Side-chain substitutions in a minibinder for a hemerythrin-like protein

The starting design was a 63-residue helical minibinder, modelled with its first and third helices lying against a largely helical surface of its target, a hemerythrin-like domain-containing protein from Sphaerotilaceae. All structures, and all judgments of whether binding rose, fell or held, were computed rather than measured.

Target sequence: MPRTSRAAQSAREQVLTDLKNDHKRVKKAYKDFEKLDSDDPEACRAIVEQVLLELQVHATLEEELLYPAAREALEQADLIDEAEVEHESAHQLIDQLRSLGPEDEKYAARFTVLCEYVLHHVKEEEGELFPALEQARLDWEQIAEAMSARRQELTADPSDDASVATGEGQTAGSLLAADGVSDDGLANSRKI

Starting design: SPFLDSIDGFAARQRAEGRMTDADFEDYKERMAAIENAGLTQPQLFQQAQILLDYVFDPAASQ

Predicted starting complex, target first:
């Protein structure tokens, strides 16, 4: 058994719990989507767009940070190979949904298929990959710190970055090309 | 599989709205059964589910 400090154990619990909470939010949103039926297309669109964003953030954290570390720590990479193939499939449908929008007659059906596929992926990940990672030797403190920072970057409000000119100092350069548009378009905070 | 099963509701709706004939619906069921019995991996099932969904929404164009 690998040696595990109290800090490393706490960091491992934080990383895996945060990822499981992402899964829980997708499950809840899909359930809410099913209850809306076709009676409220704007509420359905809002759920779909939120889930696509959350899936993209979640997948990015796993692909950039968790999966590379897991691949180095696990003796066999089969679980990671399978997860990455499933991520590729999910990304393709996410891109289709974003490009077609809610006027596509298949919009709700494509979202349903995506969510069911994601739920299957989640079941495999929580049932096989995460237990294997708990038994492996990873630098959980480094992973937890990197994932927390990266999640903040991926979910930061772009208007905050532009408003002070210094924008946390690290993003001097060219503003997002659409910042003139986003002067009044802080849309994510205006959604109810 | 669950994501194949999720298509049944959409197929029933398309049939009720007259966008699938009874013959189209029987062909849809045969296609679904073939996919379920093919021993596919999960990514392959996901690809076939999307093809099946395209058939449900436009049976004539998917010929």

From the binder's first helix, F3, S6, I7 and F10 covered the target between A108 and Y117. On the third, Q42 and P43 met target H120 and V85, F46 sat among target S89, L93, V113 and Y117, and L53 and F57 shared target A109. Binder D54 formed salt bridges with target K106 and R110, as did the binder's loop residue R19 with target E105. Each design below was made from, and compared with, the best one so far, called the parent sequence.

The predicted outcome of F46L was a much more stable complex. Leucine kept the contacts with target S89 and Y117 but gave up those that phenylalanine had made with L93 and V113. A smaller hydrophobic side chain may have settled in more easily, though the contacts alone do not explain the gain. F46L was carried forward.

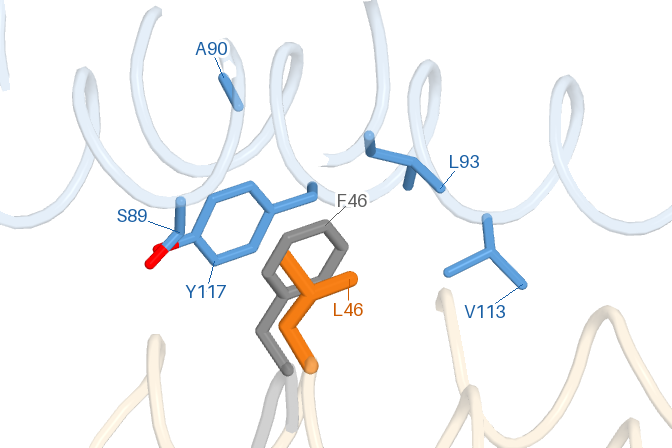
F46L, with the old side chain in gray, the new one in orange, and target S89, A90, L93, V113 and Y117 in blue. These views use one predicted model apiece and draw its polar contacts as dashes; the text follows the consensus of the predictions, so the two can differ.

P43Q probably left the binder holding the target about as tightly, according to the prediction. Proline's contact with target V85 gave way to a hydrogen bond from glutamine to S89. Meanwhile, binder L46 shifted from target S89 to L93, and binder D54 lost its salt bridge to target R110. These changes may have cancelled out, and proline was kept.

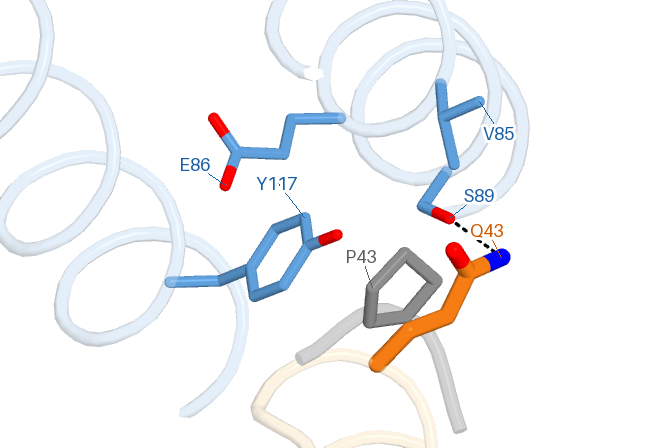
P43Q beside target V85, E86, S89 and Y117.

The F3M variant's predicted affinity for the target increased greatly. On the first helix, methionine lay against target V113, E116 and Y117, just as phenylalanine had. With the partners unchanged, one possible reason is that a flexible hydrophobic chain followed this surface better than a rigid ring. This design became the parent sequence.

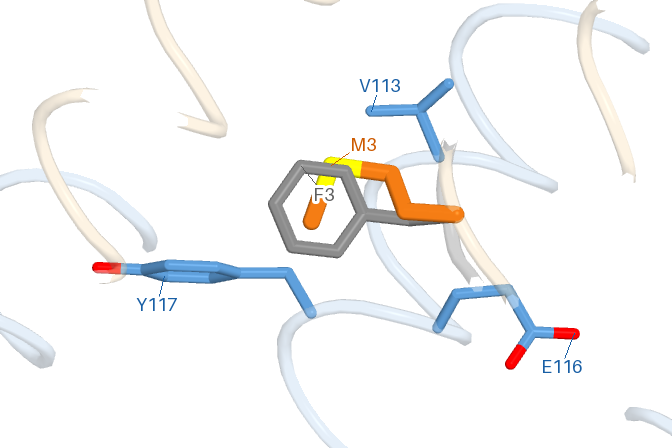
F3M with target V113, E116 and Y117.

When P2S was built into the binder, the target was predicted to find it an essentially unchanged partner. Near the start of the first helix, serine rested against target E116, which proline had only grazed. The closer contact brought no clear benefit and was not carried forward.

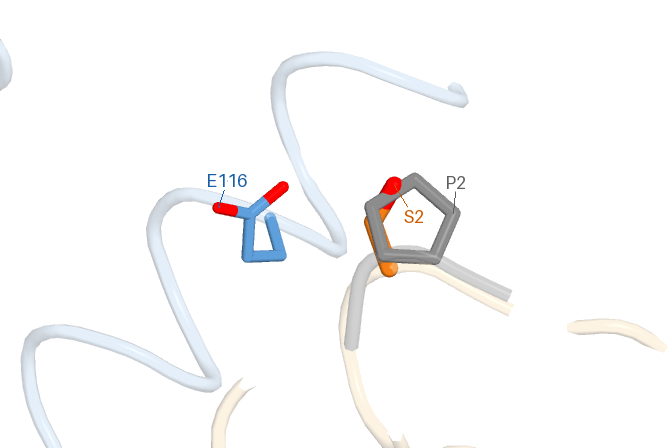
P2S next to target E116.

With F57W, the binder was predicted to be far looser than the parent sequence. Tryptophan met the same target residues as phenylalanine, E105, K106 and A109, so no lost partner accounts for the drop. Its larger ring system may have fitted poorly at this end of the third helix. Phenylalanine stayed.

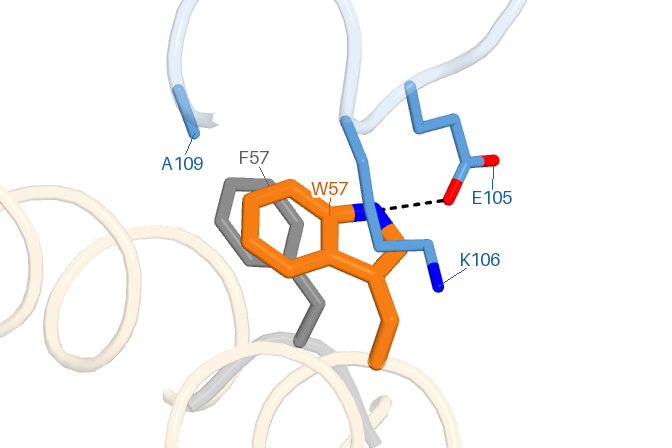
F57W with target E105, K106 and A109.

The sequence containing L53K was computed to bind much more loosely. Leucine had covered target A109 and V113 from the third helix, whereas the lysine variant could not be placed reliably on the target. Burying a charge against those nonpolar side chains would probably be costly. The parent sequence kept leucine.

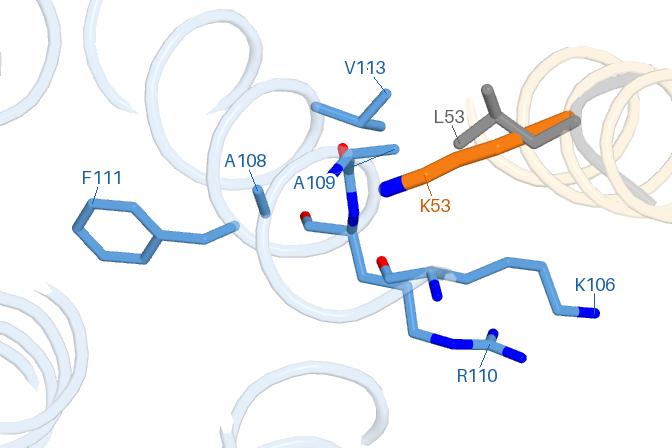
L53K laid onto the earlier design's pose, near target K106, A109, R110 and V113.

The modelled outcome of M32K/L46F was a more stable complex. Position 32, on the binder's second helix, made no lasting contact with the target as either methionine or lysine. The restored F46 kept target S89 and Y117 and added L93, V113 and L114, while binder Q50 lost its contact with L93. The wider reach of the ring is a tempting explanation, but this comparison alone could not separate the two substitutions. Both entered the parent sequence, alongside F3M.

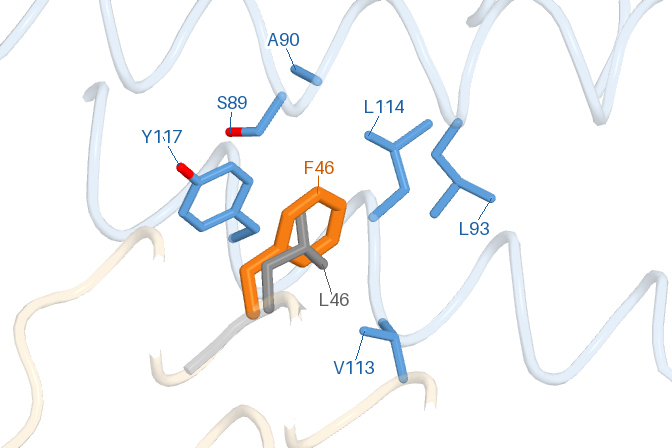
L46F among target S89, L93, V113, L114 and Y117.

F10H/F46P probably left the binder holding on far less tightly, by the computed comparison. Binder F10 had spanned target A108, A109 and T112, but histidine reached only A109, and proline at 46 retained only target L93 and Y117. Binder L53 also lost target V113. New contacts did not compensate, although binder A49 met V113 and binder Q50 hydrogen-bonded to target Q96 and R110. Reduced hydrophobic cover and a proline straining the third helix are both plausible causes, and neither substitution was kept.

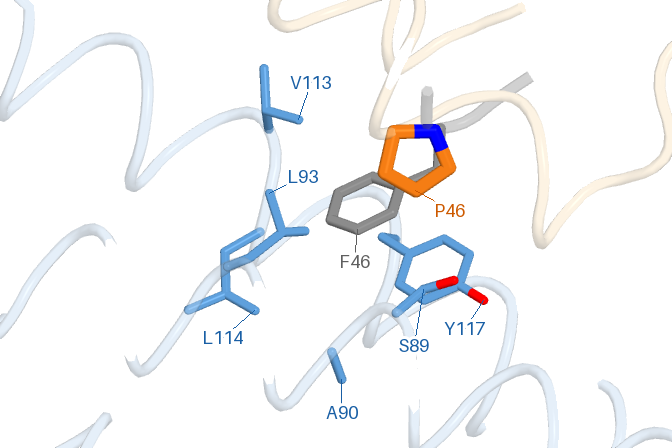
F46P among target S89, L93, V113, L114 and Y117.

The R13K variant's computed affinity was roughly maintained. Arginine at this first-helix position had no consistent partner, while lysine formed a hydrogen bond to target S38. Such a bond outside the main patch may gain little over bonding to water. The parent sequence was unchanged.

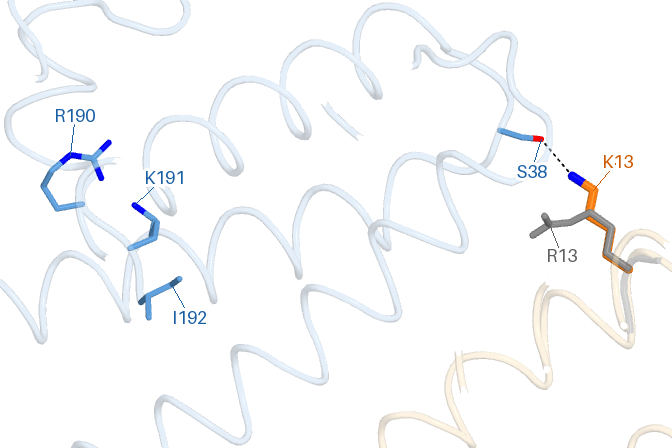
R13K with target S38, R190, K191 and I192.

With L53D engineered in, the target was expected to find the binder a much looser partner. Leucine had rested on target A109, R110 and V113, and no trustworthy arrangement emerged for aspartate, despite the positive R110 nearby. Since both charges fared badly here, the likely requirement is a nonpolar side chain. The substitution was dropped.

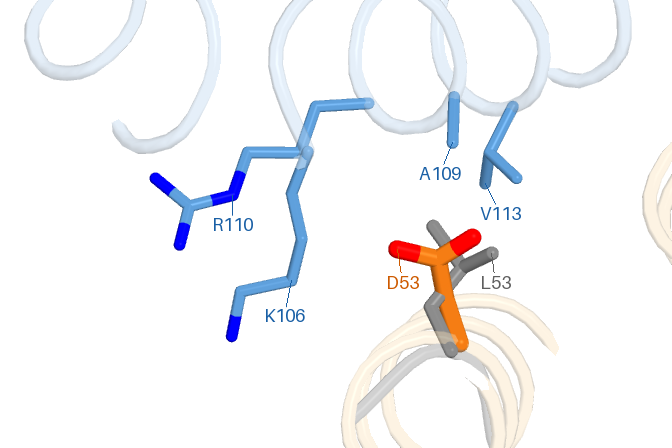
L53D laid onto the earlier design's pose, with target K106, A109, R110 and V113.

F46Y gave a binder predicted to be looser than the parent sequence. Tyrosine kept target S89, L93, V113 and Y117 but no longer touched L114. That loss is unlikely to be the whole reason, because leucine had done well without L114. The added hydroxyl may instead have been awkward in a mostly hydrophobic site. F46 remained.

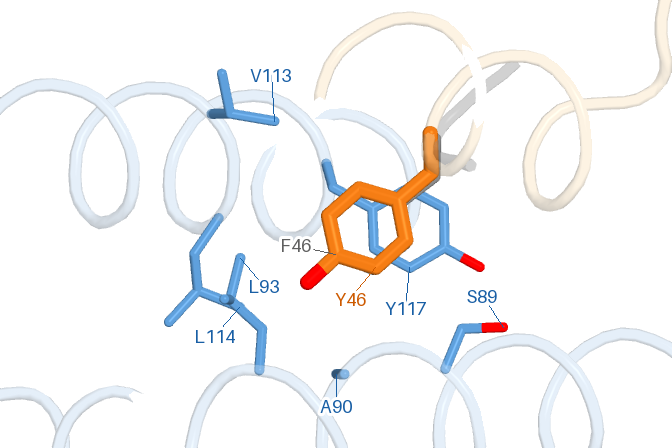
F46Y among target S89, L93, V113, L114 and Y117.

The sequence containing F46I bound more loosely in the prediction. Isoleucine held target V113 and Y117 but lost S89, L93 and L114. Elsewhere, binder Q50 gained contact with target L93 and a hydrogen bond to target R110, which also formed a salt bridge with binder D54. Branching close to the backbone may make isoleucine a poorer shape for this helical position, and it was not kept.

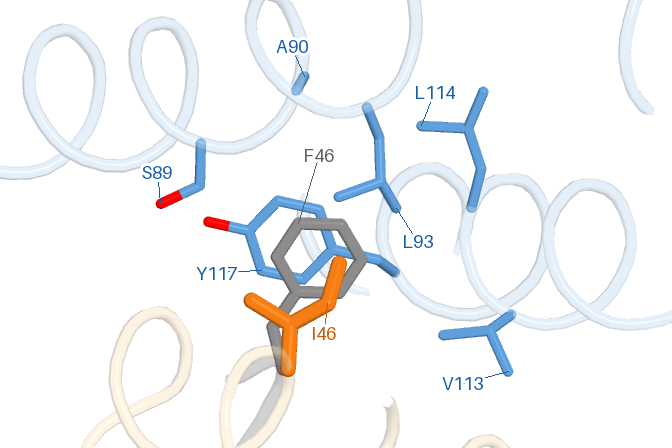
F46I among target S89, L93, V113, L114 and Y117.

The predicted outcome of D54E was a complex of about the same stability. Aspartate had paired with target K106, while the longer glutamate lay against K106 and formed salt bridges with both it and R110. Competition from water and the cost of ordering a longer side chain may have offset the extra pairing. Aspartate stayed.

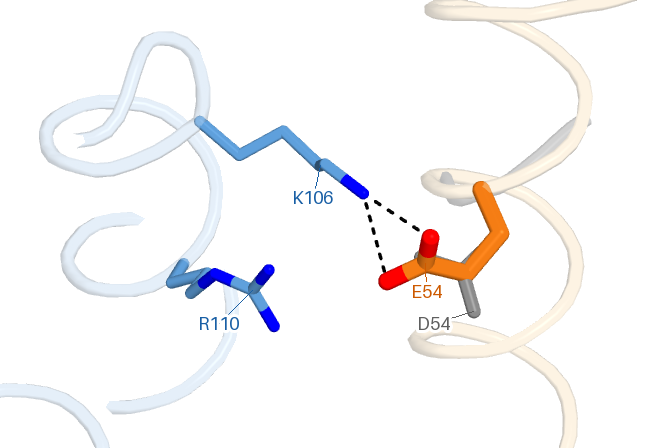
D54E with target K106 and R110.

G9K probably left modelled binding about as tight as before. Glycine on the first helix had no persistent target contact, and lysine only brushed target D37. The opposite charges apparently met too lightly to matter, and the parent sequence stood.

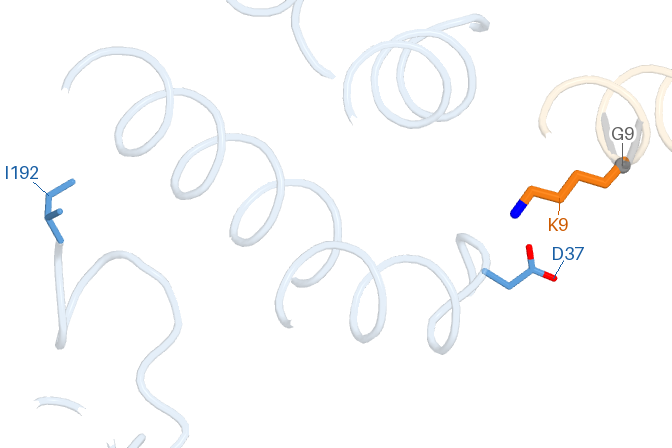
G9K with target D37 and I192.

The F57L variant's predicted affinity decreased sharply. Leucine kept target K106 but lost E105 and A109. Binder L53 also slipped off target V113, although binder D54 gained a salt bridge to target R110. Taken with the tryptophan result, this suggests a site that suits the size and flat shape of phenylalanine, which was retained.

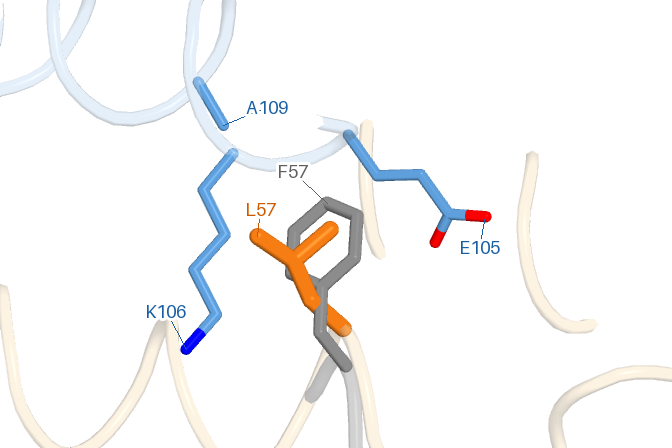
F57L with target E105, K106 and A109.

When F46L was built into the current parent sequence, the target was predicted to find it an about equally tight partner. Leucine again kept target S89 and Y117, giving up L93, V113 and L114, while binder Q50 picked up L93. The substitution that had helped greatly at the start was thus neutral alongside binder M3 and K32, and it was not kept. This also points indirectly to M32K as the source of the earlier paired gain, although no target contact explains such an effect.

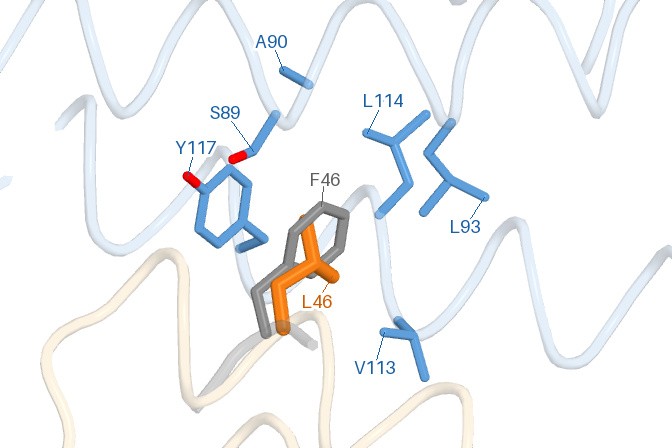
F46L among target S89, L93, V113, L114 and Y117.

With F46H/L53W, the binder was computed to be far looser than the parent sequence. The original side chains had together covered target S89, L93, A109, R110, V113, L114 and Y117, but the variant had no dependable binding position. Histidine may have been too polar or tryptophan too bulky. Neither was tested alone, and neither was carried forward.

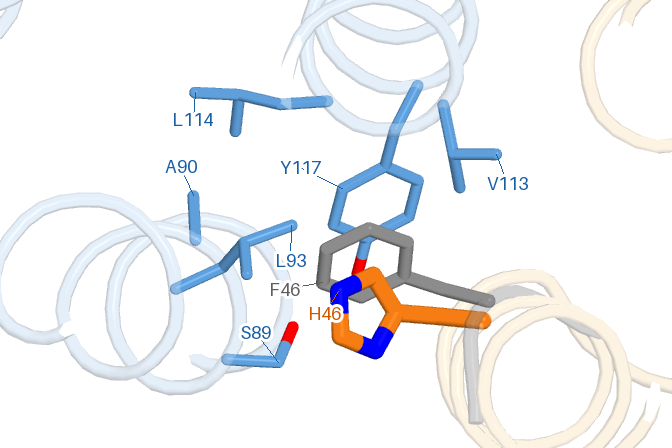
F46H laid onto the earlier design's pose, among target S89, L93, V113, L114 and Y117.

The best design overall differed from the start by F3M/M32K, with position 46 back at phenylalanine. It was predicted to bind far better than the starting design, through a confidently modelled interface.

Final design: SPMLDSIDGFAARQRAEGRMTDADFEDYKERKAAIENAGLTQPQLFQQAQILLDYVFDPAASQ

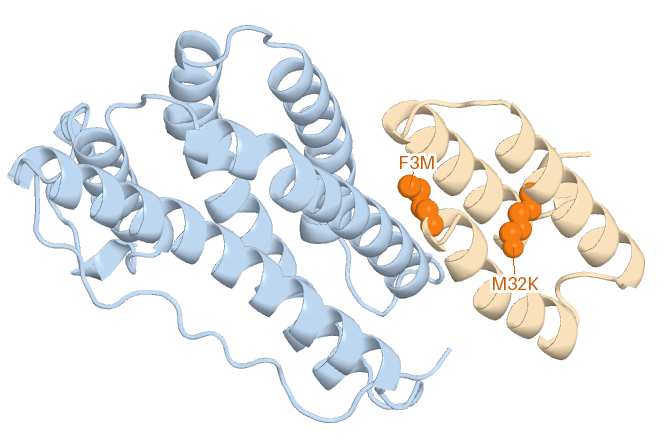
The final complex, with the target in pale blue, the binder in pale orange, and the side chains of F3M/M32K as orange spheres.

For this target, the predictions favor well-fitted hydrophobic cover over the helical face around A109, V113 and Y117. On the binder's first helix, they favor methionine over phenylalanine at position 3, with I7 and F10 continuing the nonpolar surface, though neither of those was varied alone. On the third helix, they favor leucine at 53, phenylalanine at 57, and phenylalanine or leucine at 46, depending on the surrounding sequence. Either aspartate or glutamate at 54 can pair with target K106, and lysine at 32 appears helpful without a steady contact.

The predictions argue against a charge at binder position 53, tryptophan or leucine at 57, and tyrosine or isoleucine at 46, as well as the pairs F10H/F46P and F46H/L53W. Extra polar contacts around the rim made little difference to predicted binding, which depended much more on the shape and chemistry of the hydrophobic side chains.